# Designing a minibinder against the twin-arginine strand of TrbG

What stands out at this site is a pair of arginines on one strand with a valine between them: two positive charges flanking a greasy spot. The strand belongs to TrbG, a P-type conjugative transfer protein from Alphaproteobacteria, and the binder is an 83-residue minibinder.

Target sequence: VHPAPEVADPAARVTQANLAARIQPTRAGFINAVQVYPYSPGALYQVYTSPGEITDIMLQQGEKLVGTGPVAAGDTVRWIIGDTESGAGATKRIHILVKPTRPDLTTNLIVNTDRRTYLAELRSTPATYMASVSWDYPEDDLIALHRQDDAADDVAPVDAGLDLNALNFRYAIQPVKGGVPPWLPGRAFDDGHKVYIAFPSGIGQGELPPLFVLGADGGPELVNYRVRQNWMIVDRLFAAAELRLGDKHSEQRVRIVRTDGRRT

Starting binder sequence: SLIEKLFSLFGVKIEKVEENEKEIRYAMRVPLSEVPELPKKAWKAIKYVEKRFPGLEIELQVNVEKKDGEGAIITIVPRPKPN

Here is the predicted structure of the unmutated complex.
Amino acid sequence: VHPAPEVADPAARVTQANLAARIQPTRAGFINAVQVYPYSPGALYQVYTSPGEITDIMLQQGEKLVGTGPVAAGDTVRWIIGDTESGAGATKRIHILVKPTRPDLTTNLIVNTDRRTYLAELRSTPATYMASVSWDYPEDDLIALHRQDDAADDVAPVDAGLDLNALNFRYAIQPVKGGVPPWLPGRAFDDGHKVYIAFPSGIGQGELPPLFVLGADGGPELVNYRVRQNWMIVDRLFAAAELRLGDKHSEQRVRIVRTDGRRT
Amino acid sequence: SLIEKLFSLFGVKIEKVEENEKEIRYAMRVPLSEVPELPKKAWKAIKYVEKRFPGLEIELQVNVEKKDGEGAIITIVPRPKPN
Repeated sequence: VHPAPEVADPAARVTQANLAARIQPTRAGFINAVQVYPYSPGALYQVYTSPGEITDIMLQQGEKLVGTGPVAAGDTVRWIIGDTESGAGATKRIHILVKPTRPDLTTNLIVNTDRRTYLAELRSTPATYMASVSWDYPEDDLIALHRQDDAADDVAPVDAGLDLNALNFRYAIQPVKGGVPPWLPGRAFDDGHKVYIAFPSGIGQGELPPLFVLGADGGPELVNYRVRQNWMIVDRLFAAAELRLGDKHSEQRVRIVRTDGRRT
Repeated sequence: SLIEKLFSLFGVKIEKVEENEKEIRYAMRVPLSEVPELPKKAWKAIKYVEKRFPGLEIELQVNVEKKDGEGAIITIVPRPKPN
């Protein structure tokens, strides 16, 4: 499986990149009234708001706003934006509070912290709003997972296994048979050696799809992999792989394709 | 052991293959014809055990036996859940 050809018009390339980066709220992503998004650098998180209601955008515990103007919006006239804190000491959390003045508005929001940059697109509607938005941080979870392994082996922790600056996030996750399954991974990335696939945390007694690397002829090949919690870790790079779950009558297939044009 | 008995309820007959001060490892050889299904059964067993013992976290490994061309080895690694 090969990536689509590059579109010739630079403006069209930007439009396509932004479209691909947009992350919409999903039913699986809600915990009560909080939409929890997986954090990924460069994702454009959609935030739905309504006049007369406040949307609470929660940052990571212990995360701090930094620099001059750490919270920036394209339209500060028709959007009321402030920030506040909850908790104390180690439990302190920053909240960005947003409210539109009218429906049918759009703008962008950029939040810079001591840890990362958040990119959001704010939308106002006549009645529908998100009460709260927060993130889980798969990279932090993965660092913690590596630290557990390193502690068990008495090896130096962070530099032994994971360099966040070396991560490659250019993977597409494509349902290809049986519709969009509830186990659809939220993201895939590699560290130059292994591919990490993050499944939704809400998979309870749900089924684990086996993974097959797709060869040049499209034929499936078995590969070594490990599963811990919501992570599948594949012990080699691949250009394309496929997750398959179900029987002959109801099989669901999701393809994971590397989109940076590099071969394994 | 209890883990071996619980996994057998799901059709997954693992056996202890290694024990040291850090971990206990259980494994089962899987014929190629069962490679699509047996990891699914193992995962169901893992989720059942983790629900029954909430302080336990279990890792599943699938390793292909390429030299024989005939299957895989499933390894189960239970660990105490971190705080």

The arginines are the target's Arg226 and Arg228, with Val227 between them. In the starting model, binder strand 3 runs alongside: Leu60 and Val62 form backbone hydrogen bonds with target Val227 and Tyr225, while Glu59 forms salt bridges with both arginines. Binder helix 2 covers the neighboring loops, with Val35 on target Leu222, Trp43 on Leu208 and Val227, and Lys44 paired with Glu207.

All structures and binding effects here are computed estimates, not measurements, and would need experiments to confirm them. Each design below is compared with the parent sequence, meaning the best one so far.

## V62E

Val62 sits mid-strand in the binder, with its side chain against target Tyr225 and its backbone bonded to the same residue. This change put a carboxylate there. Predicted affinity for TrbG following V62E, with the starting design as reference, decreased sharply. The model no longer placed residue 62 reliably, so there are no new contacts to read. The likely problem is burying a negative charge where a small hydrophobic side chain had been.

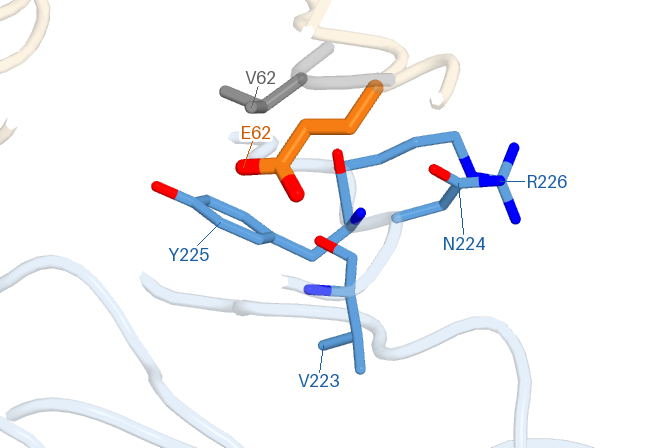
V62E close-up, with the old side chain in gray, the new one in orange and target residues Val223, Asn224, Tyr225 and Arg226 in blue. Here and below, any dashes link polar atoms that lie close in one sampled model; the discussion ignores those that don't recur across predictions.

## L60Y

Leu60, two residues back on the same strand, lay against target Val227 and shared backbone hydrogen bonding with it. The change swapped in a bulky aromatic ring. The L60Y variant was predicted to lose affinity for the target, though less drastically than V62E. Tyr60 kept both contacts with Val227, but binder Lys44 no longer rested on target Glu207. My inference is that the larger ring fits poorly between strand and helix.

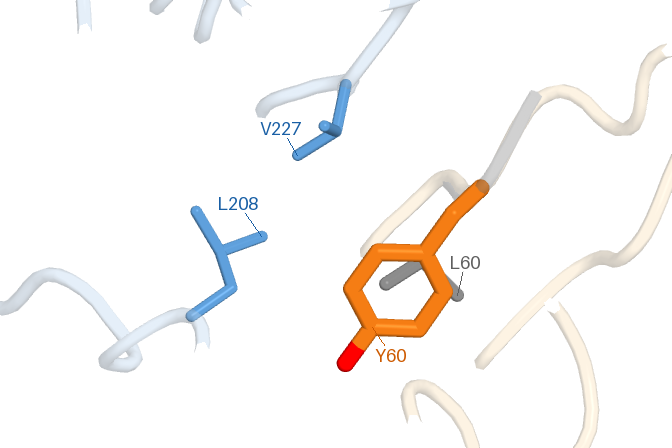
Close-up of L60Y with target residues Leu208 and Val227.

## A42I/E57P

Two changes were made together. Ala42, on helix 2, had no steady contact with the target. Glu57, in the loop before strand 3, hydrogen-bonded to target Gln229 and lay against it. For the A42I/E57P variant, the modelled strength of binding shrank greatly, and neither new residue was placed with confidence. Proline has no backbone N–H to donate and is rigid, which may have disturbed the lead-in to the strand, but the pair can't be separated here.

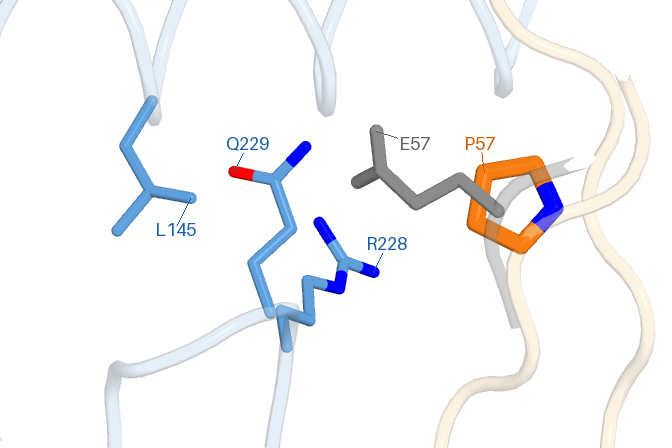
Close-up of E57P with target residues Leu145, Arg228 and Gln229.

## P39A

Pro39 is on helix 2 of the binder and made only marginal contact with target Tyr225. Judged against the parent sequence, still the starting design, P39A was predicted to confer improved binding to the target. Ala39 touched Tyr225 just as lightly. The gains appeared elsewhere: binder Pro36 against target Pro210, Glu59 against Arg226, and a salt bridge from Lys66 to Glu221. Alanine suits a helix better than proline does, so a better-settled helix is a plausible cause. P39A was carried forward.

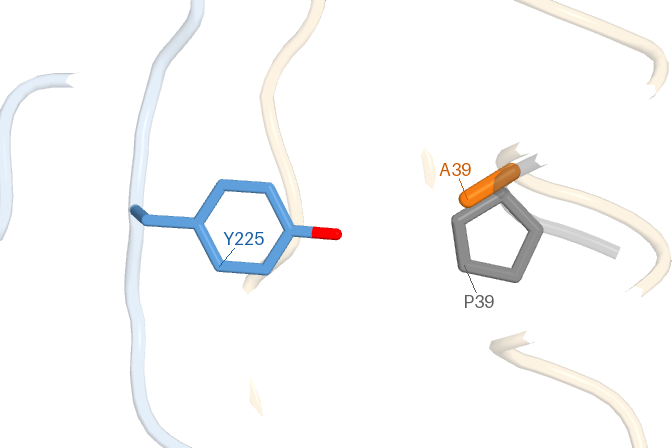
Close-up of P39A with target residue Tyr225.

## T75L

Thr75 is on strand 4 of the binder and had no steady contact with the target. Predicted affinity following T75L, with the P39A parent as reference, increased. Leu75 didn't reach the target either. Binder Pro36 gained contact with target Phe212, but Glu57 lost a salt bridge with Arg228 and Asn63 lost its packing against Asn224. Arg79 also moved away from Arg228, relieving a like-charge clash. These mixed contacts don't clearly explain the gain; leucine's extra hydrophobic bulk may help the binder's own fold. T75L joined P39A in the parent sequence.

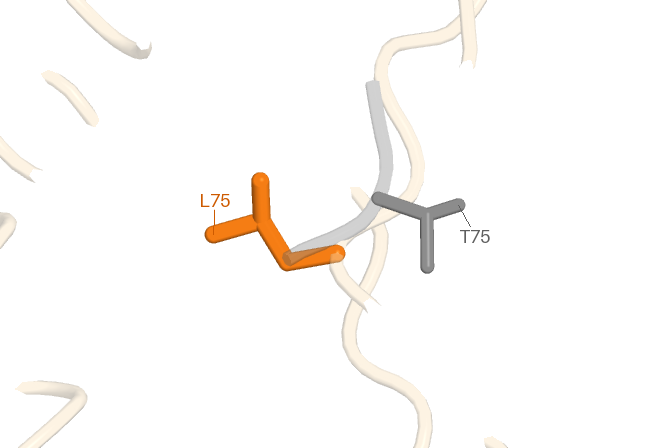
Close-up of T75L, where no target residue is close enough to be drawn.

## K44R/L60V

This design changed both sides of the interface. Lys44, on helix 2, formed a salt bridge with target Glu207; Leu60 covered Val227. The K44R/L60V variant was predicted to lose affinity for the target. On paper little went missing: Arg44 kept the salt bridge, Val60 kept its packing and backbone bonding, and Trp43 even gained a hydrogen bond to the backbone of Gly206. Valine is smaller than leucine and may fill the spot over Val227 less well, but the contacts don't settle it, and the arginine can't be ruled out.

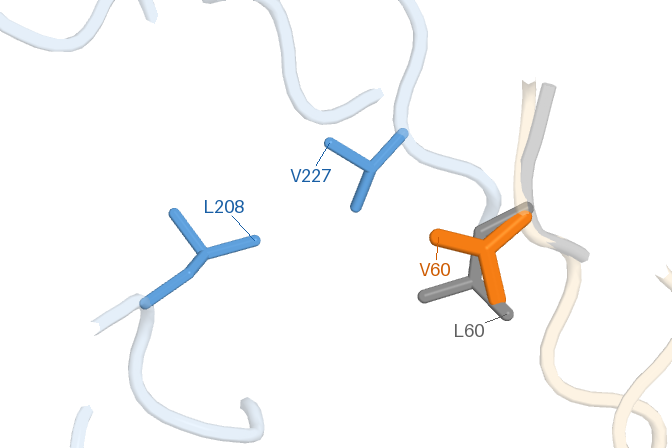
Close-up of L60V with target residues Leu208 and Val227.

## K81R

Lys81 lies in the binder's C-terminal loop and came only marginally near target Asp153. For the K81R variant, the predicted strength of binding persisted. Arg81 made no steady contact at all. The positive charge was conserved and there was little interaction to lose, which fits a flat result.

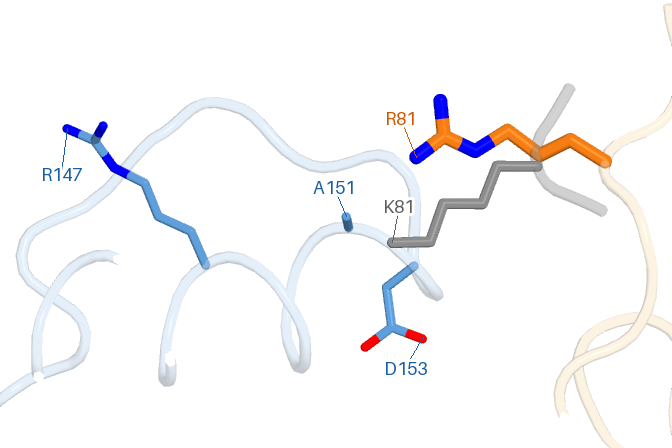
Close-up of K81R with target residues Arg147, Ala151 and Asp153.

## E57Q/K81S

Here Glu57, hydrogen-bonded to target Gln229, became its neutral counterpart, and Lys81 was cut down to serine. Judged against the parent sequence, E57Q/K81S was expected to confer no change in binding to the target. Gln57 kept its bond to Gln229 and added one to Gln148, while Ser81 touched nothing steadily. An amide can hydrogen-bond to these glutamines as a carboxylate can, so the negative charge seems dispensable at 57, with the caveat that two changes were made at once.

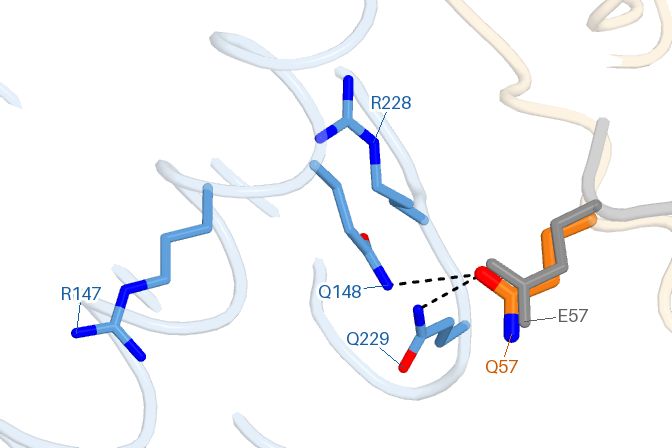
Close-up of E57Q with target residues Arg147, Gln148, Arg228 and Gln229.

## I46L/N63Q

Ile46, on helix 2, had no steady target contact, and Asn63, on strand 3, only grazed target Asn224. Predicted affinity following I46L/N63Q, with the P39A/T75L parent as reference, increased. The new side chains did little directly: Leu46 brushed Val227 and Gln63 brushed Asn224. Around them, binder Leu32 and Pro36 settled against target Leu222 and Lys40 against Glu207, while Glu57 lost its packing on Gln229. A slightly resettled helix would account for this, but neither change can claim the credit alone. Both were carried forward.

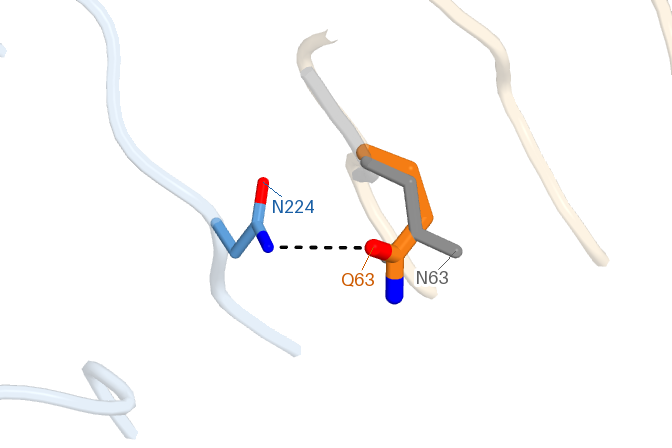
Close-up of N63Q with target residue Asn224.

## V35K

Val35, near the start of helix 2, rested on target Leu222. The change replaced it with a long, charged side chain. The V35K variant was predicted to lose a great deal of affinity for the target. Lys35 found a hydrogen bond to the backbone of Val223, but its packing on Leu222 was gone. So were Lys44's contact with Glu207, Glu57's bond to Gln148 and the Lys66–Glu221 salt bridge. One new hydrogen bond probably doesn't repay putting a charge on a hydrophobic patch.

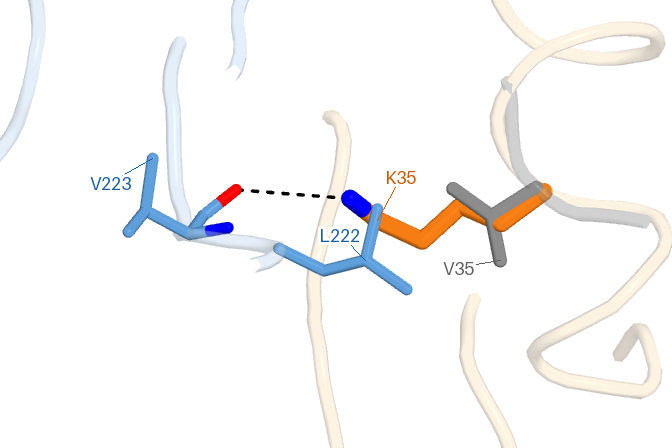
Close-up of V35K with target residues Leu222 and Val223.

## K47N

Lys47, further along helix 2, lay against target Leu208 and hydrogen-bonded to Asn230. For the K47N variant, the modelled strength of binding persisted. Asn47 is shorter and only skimmed Gly204, Gln205 and Leu208, while Lys66 gained packing against Glu221. The lysine's contacts look real in the model but seem to contribute little overall.

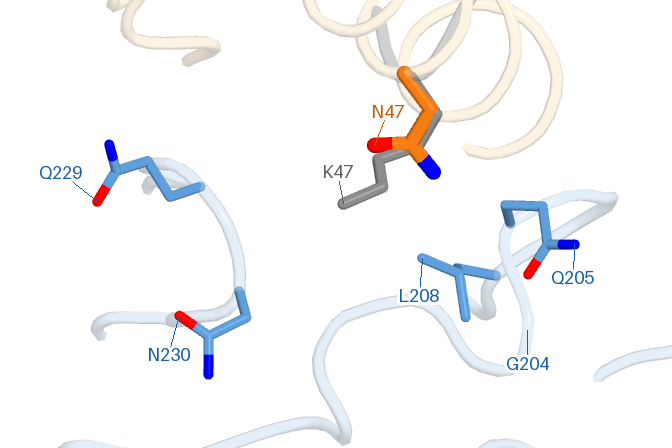
Close-up of K47N with target residues Gly204, Gln205, Leu208, Gln229 and Asn230.

## E59D

Glu59, on strand 3, bridged both target arginines, packing on and pairing with Arg226 and Arg228. Aspartate keeps the charge on a shorter side chain. Judged against the parent sequence, E59D was predicted to confer diminished binding to the target. Asp59 held its salt bridge with Arg226 but lost Arg228, and it sat near the like-charged Asp149. The likely reason is reach: the shorter acid can't serve both arginines.

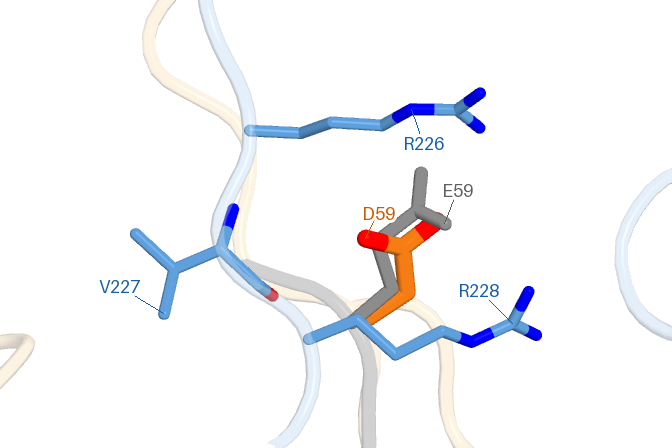
Close-up of E59D with target residues Arg226, Val227 and Arg228.

## V62T

Back to Val62 and its place against Tyr225, this time with threonine, which is similar in shape but carries a hydroxyl. Predicted affinity following V62T, with the parent sequence as reference, decreased sharply. Thr62 kept both the packing and the backbone bonding to Tyr225. Trp43, however, lost its contacts with target Phe199 and Pro209, and Lys40 traded Glu207 for Pro210. With so similar a shape, the added polarity is the likeliest culprit, though the contacts alone don't explain so large a drop.

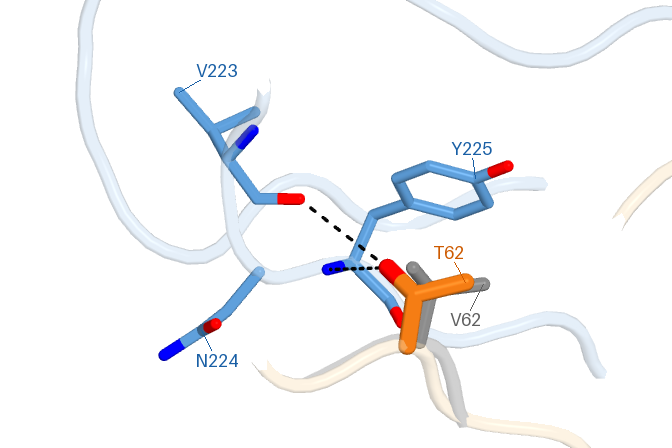
Close-up of V62T with target residues Val223, Asn224 and Tyr225.

## E57D

In the current parent, Glu57 hydrogen-bonded to target Gln148. The E57D variant was predicted to keep the affinity of the parent sequence. Asp57 gave up Gln148 and formed a salt bridge with Arg228 instead, while Glu59 lost its own salt bridge to that arginine. One acid seems to have replaced the other at Arg228, which would leave the balance about even.

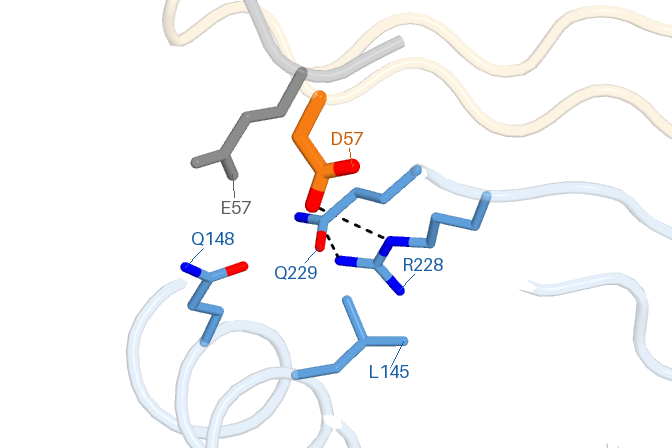
Close-up of E57D with target residues Leu145, Gln148, Arg228 and Gln229.

## L60M

Leu60 again, with its packing and backbone bonding to target Val227, now replaced by another hydrophobic side chain. For the L60M variant, the predicted strength of binding persisted. Met60 kept both contacts, although Glu59 came close to the like-charged Asp149. Methionine is flexible and near leucine in size, so it can plausibly fill the same space.

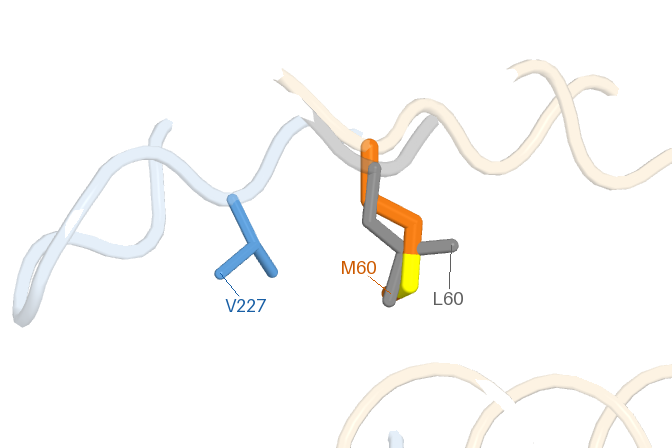
Close-up of L60M with target residue Val227.

## K40H

Lys40, on helix 2, lay across target Glu207 and Leu245. Judged against the parent sequence, K40H was predicted to confer diminished binding to the target. His40 stayed on Leu245 and hydrogen-bonded to the backbone of Leu208, but contact with Glu207 was lost from both residue 40 and Lys44, and the whole pose shifted. Histidine is shorter and mostly uncharged at neutral pH, so it is probably a weaker partner for that glutamate.

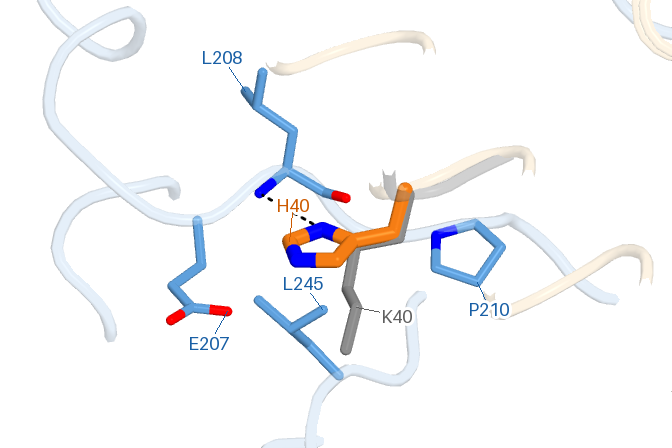
Close-up of K40H with target residues Glu207, Leu208, Pro210 and Leu245.

## E57N

This design tested a short, neutral amide at 57, where Glu57 hydrogen-bonded to Gln148. Predicted affinity following E57N, with the parent sequence as reference, was maintained. Asn57 bonded to both Gln148 and Gln229. As with glutamine and aspartate, a polar side chain here found partners without shifting the overall prediction.

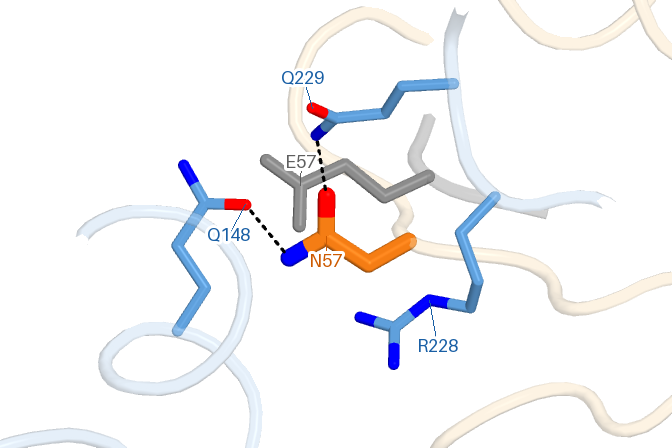
Close-up of E57N with target residues Gln148, Arg228 and Gln229.

## The best design

The parent sequence therefore stayed as it was after I46L/N63Q. It carries P39A, T75L, I46L and N63Q, and its predicted binding is far better than the starting design's.

Best binder sequence: SLIEKLFSLFGVKIEKVEENEKEIRYAMRVPLSEVPELAKKAWKALKYVEKRFPGLEIELQVQVEKKDGEGAIILIVPRPKPN

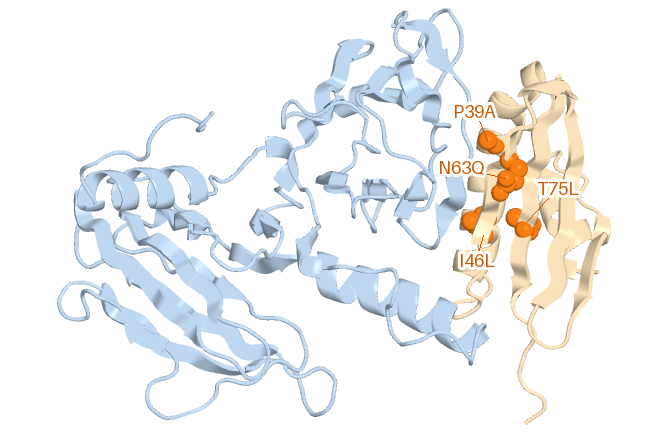
The whole complex, with the target in pale blue, the binder in pale orange and the side chains that differ from the start as orange spheres.

## What this target wants from a binder

The predictions favor a strand that pairs with the target's Tyr225–Val227 stretch and keeps hydrophobic side chains facing it. Position 62 is the strictest: valine suits it, while glutamate and even threonine were predicted to cost a lot. Position 60 wants a flexible, medium-sized hydrophobe. Leucine and methionine scored alike, tyrosine did worse, and valine did worse alongside K44R, so that verdict is less certain.

Between them, position 59 needs an acid long enough to reach both Arg226 and Arg228, which favors glutamate over aspartate. Position 57 is more forgiving. Glutamate, aspartate, asparagine and glutamine all held up, the last tested alongside K81S. Proline is best avoided, although its one test also included A42I.

On the helix, position 35 should stay hydrophobic to cover Leu222, and lysine there looks costly. Position 40 favors lysine near Glu207 over histidine. Trp43 covers a broad hydrophobic patch around Leu208, Pro209 and Val227 in the best model; it was never changed, so its importance is inferred from contacts alone. Positions 47 and 81 tolerated substitution and are reasonable places to adjust other properties.

Finally, the predicted gains came from residues that barely touch the target or miss it entirely. Once the main contacts are in place, the predictions favor looking at the residues that support the helix and strands, while keeping charge and added polarity off the hydrophobic positions at 35 and 62.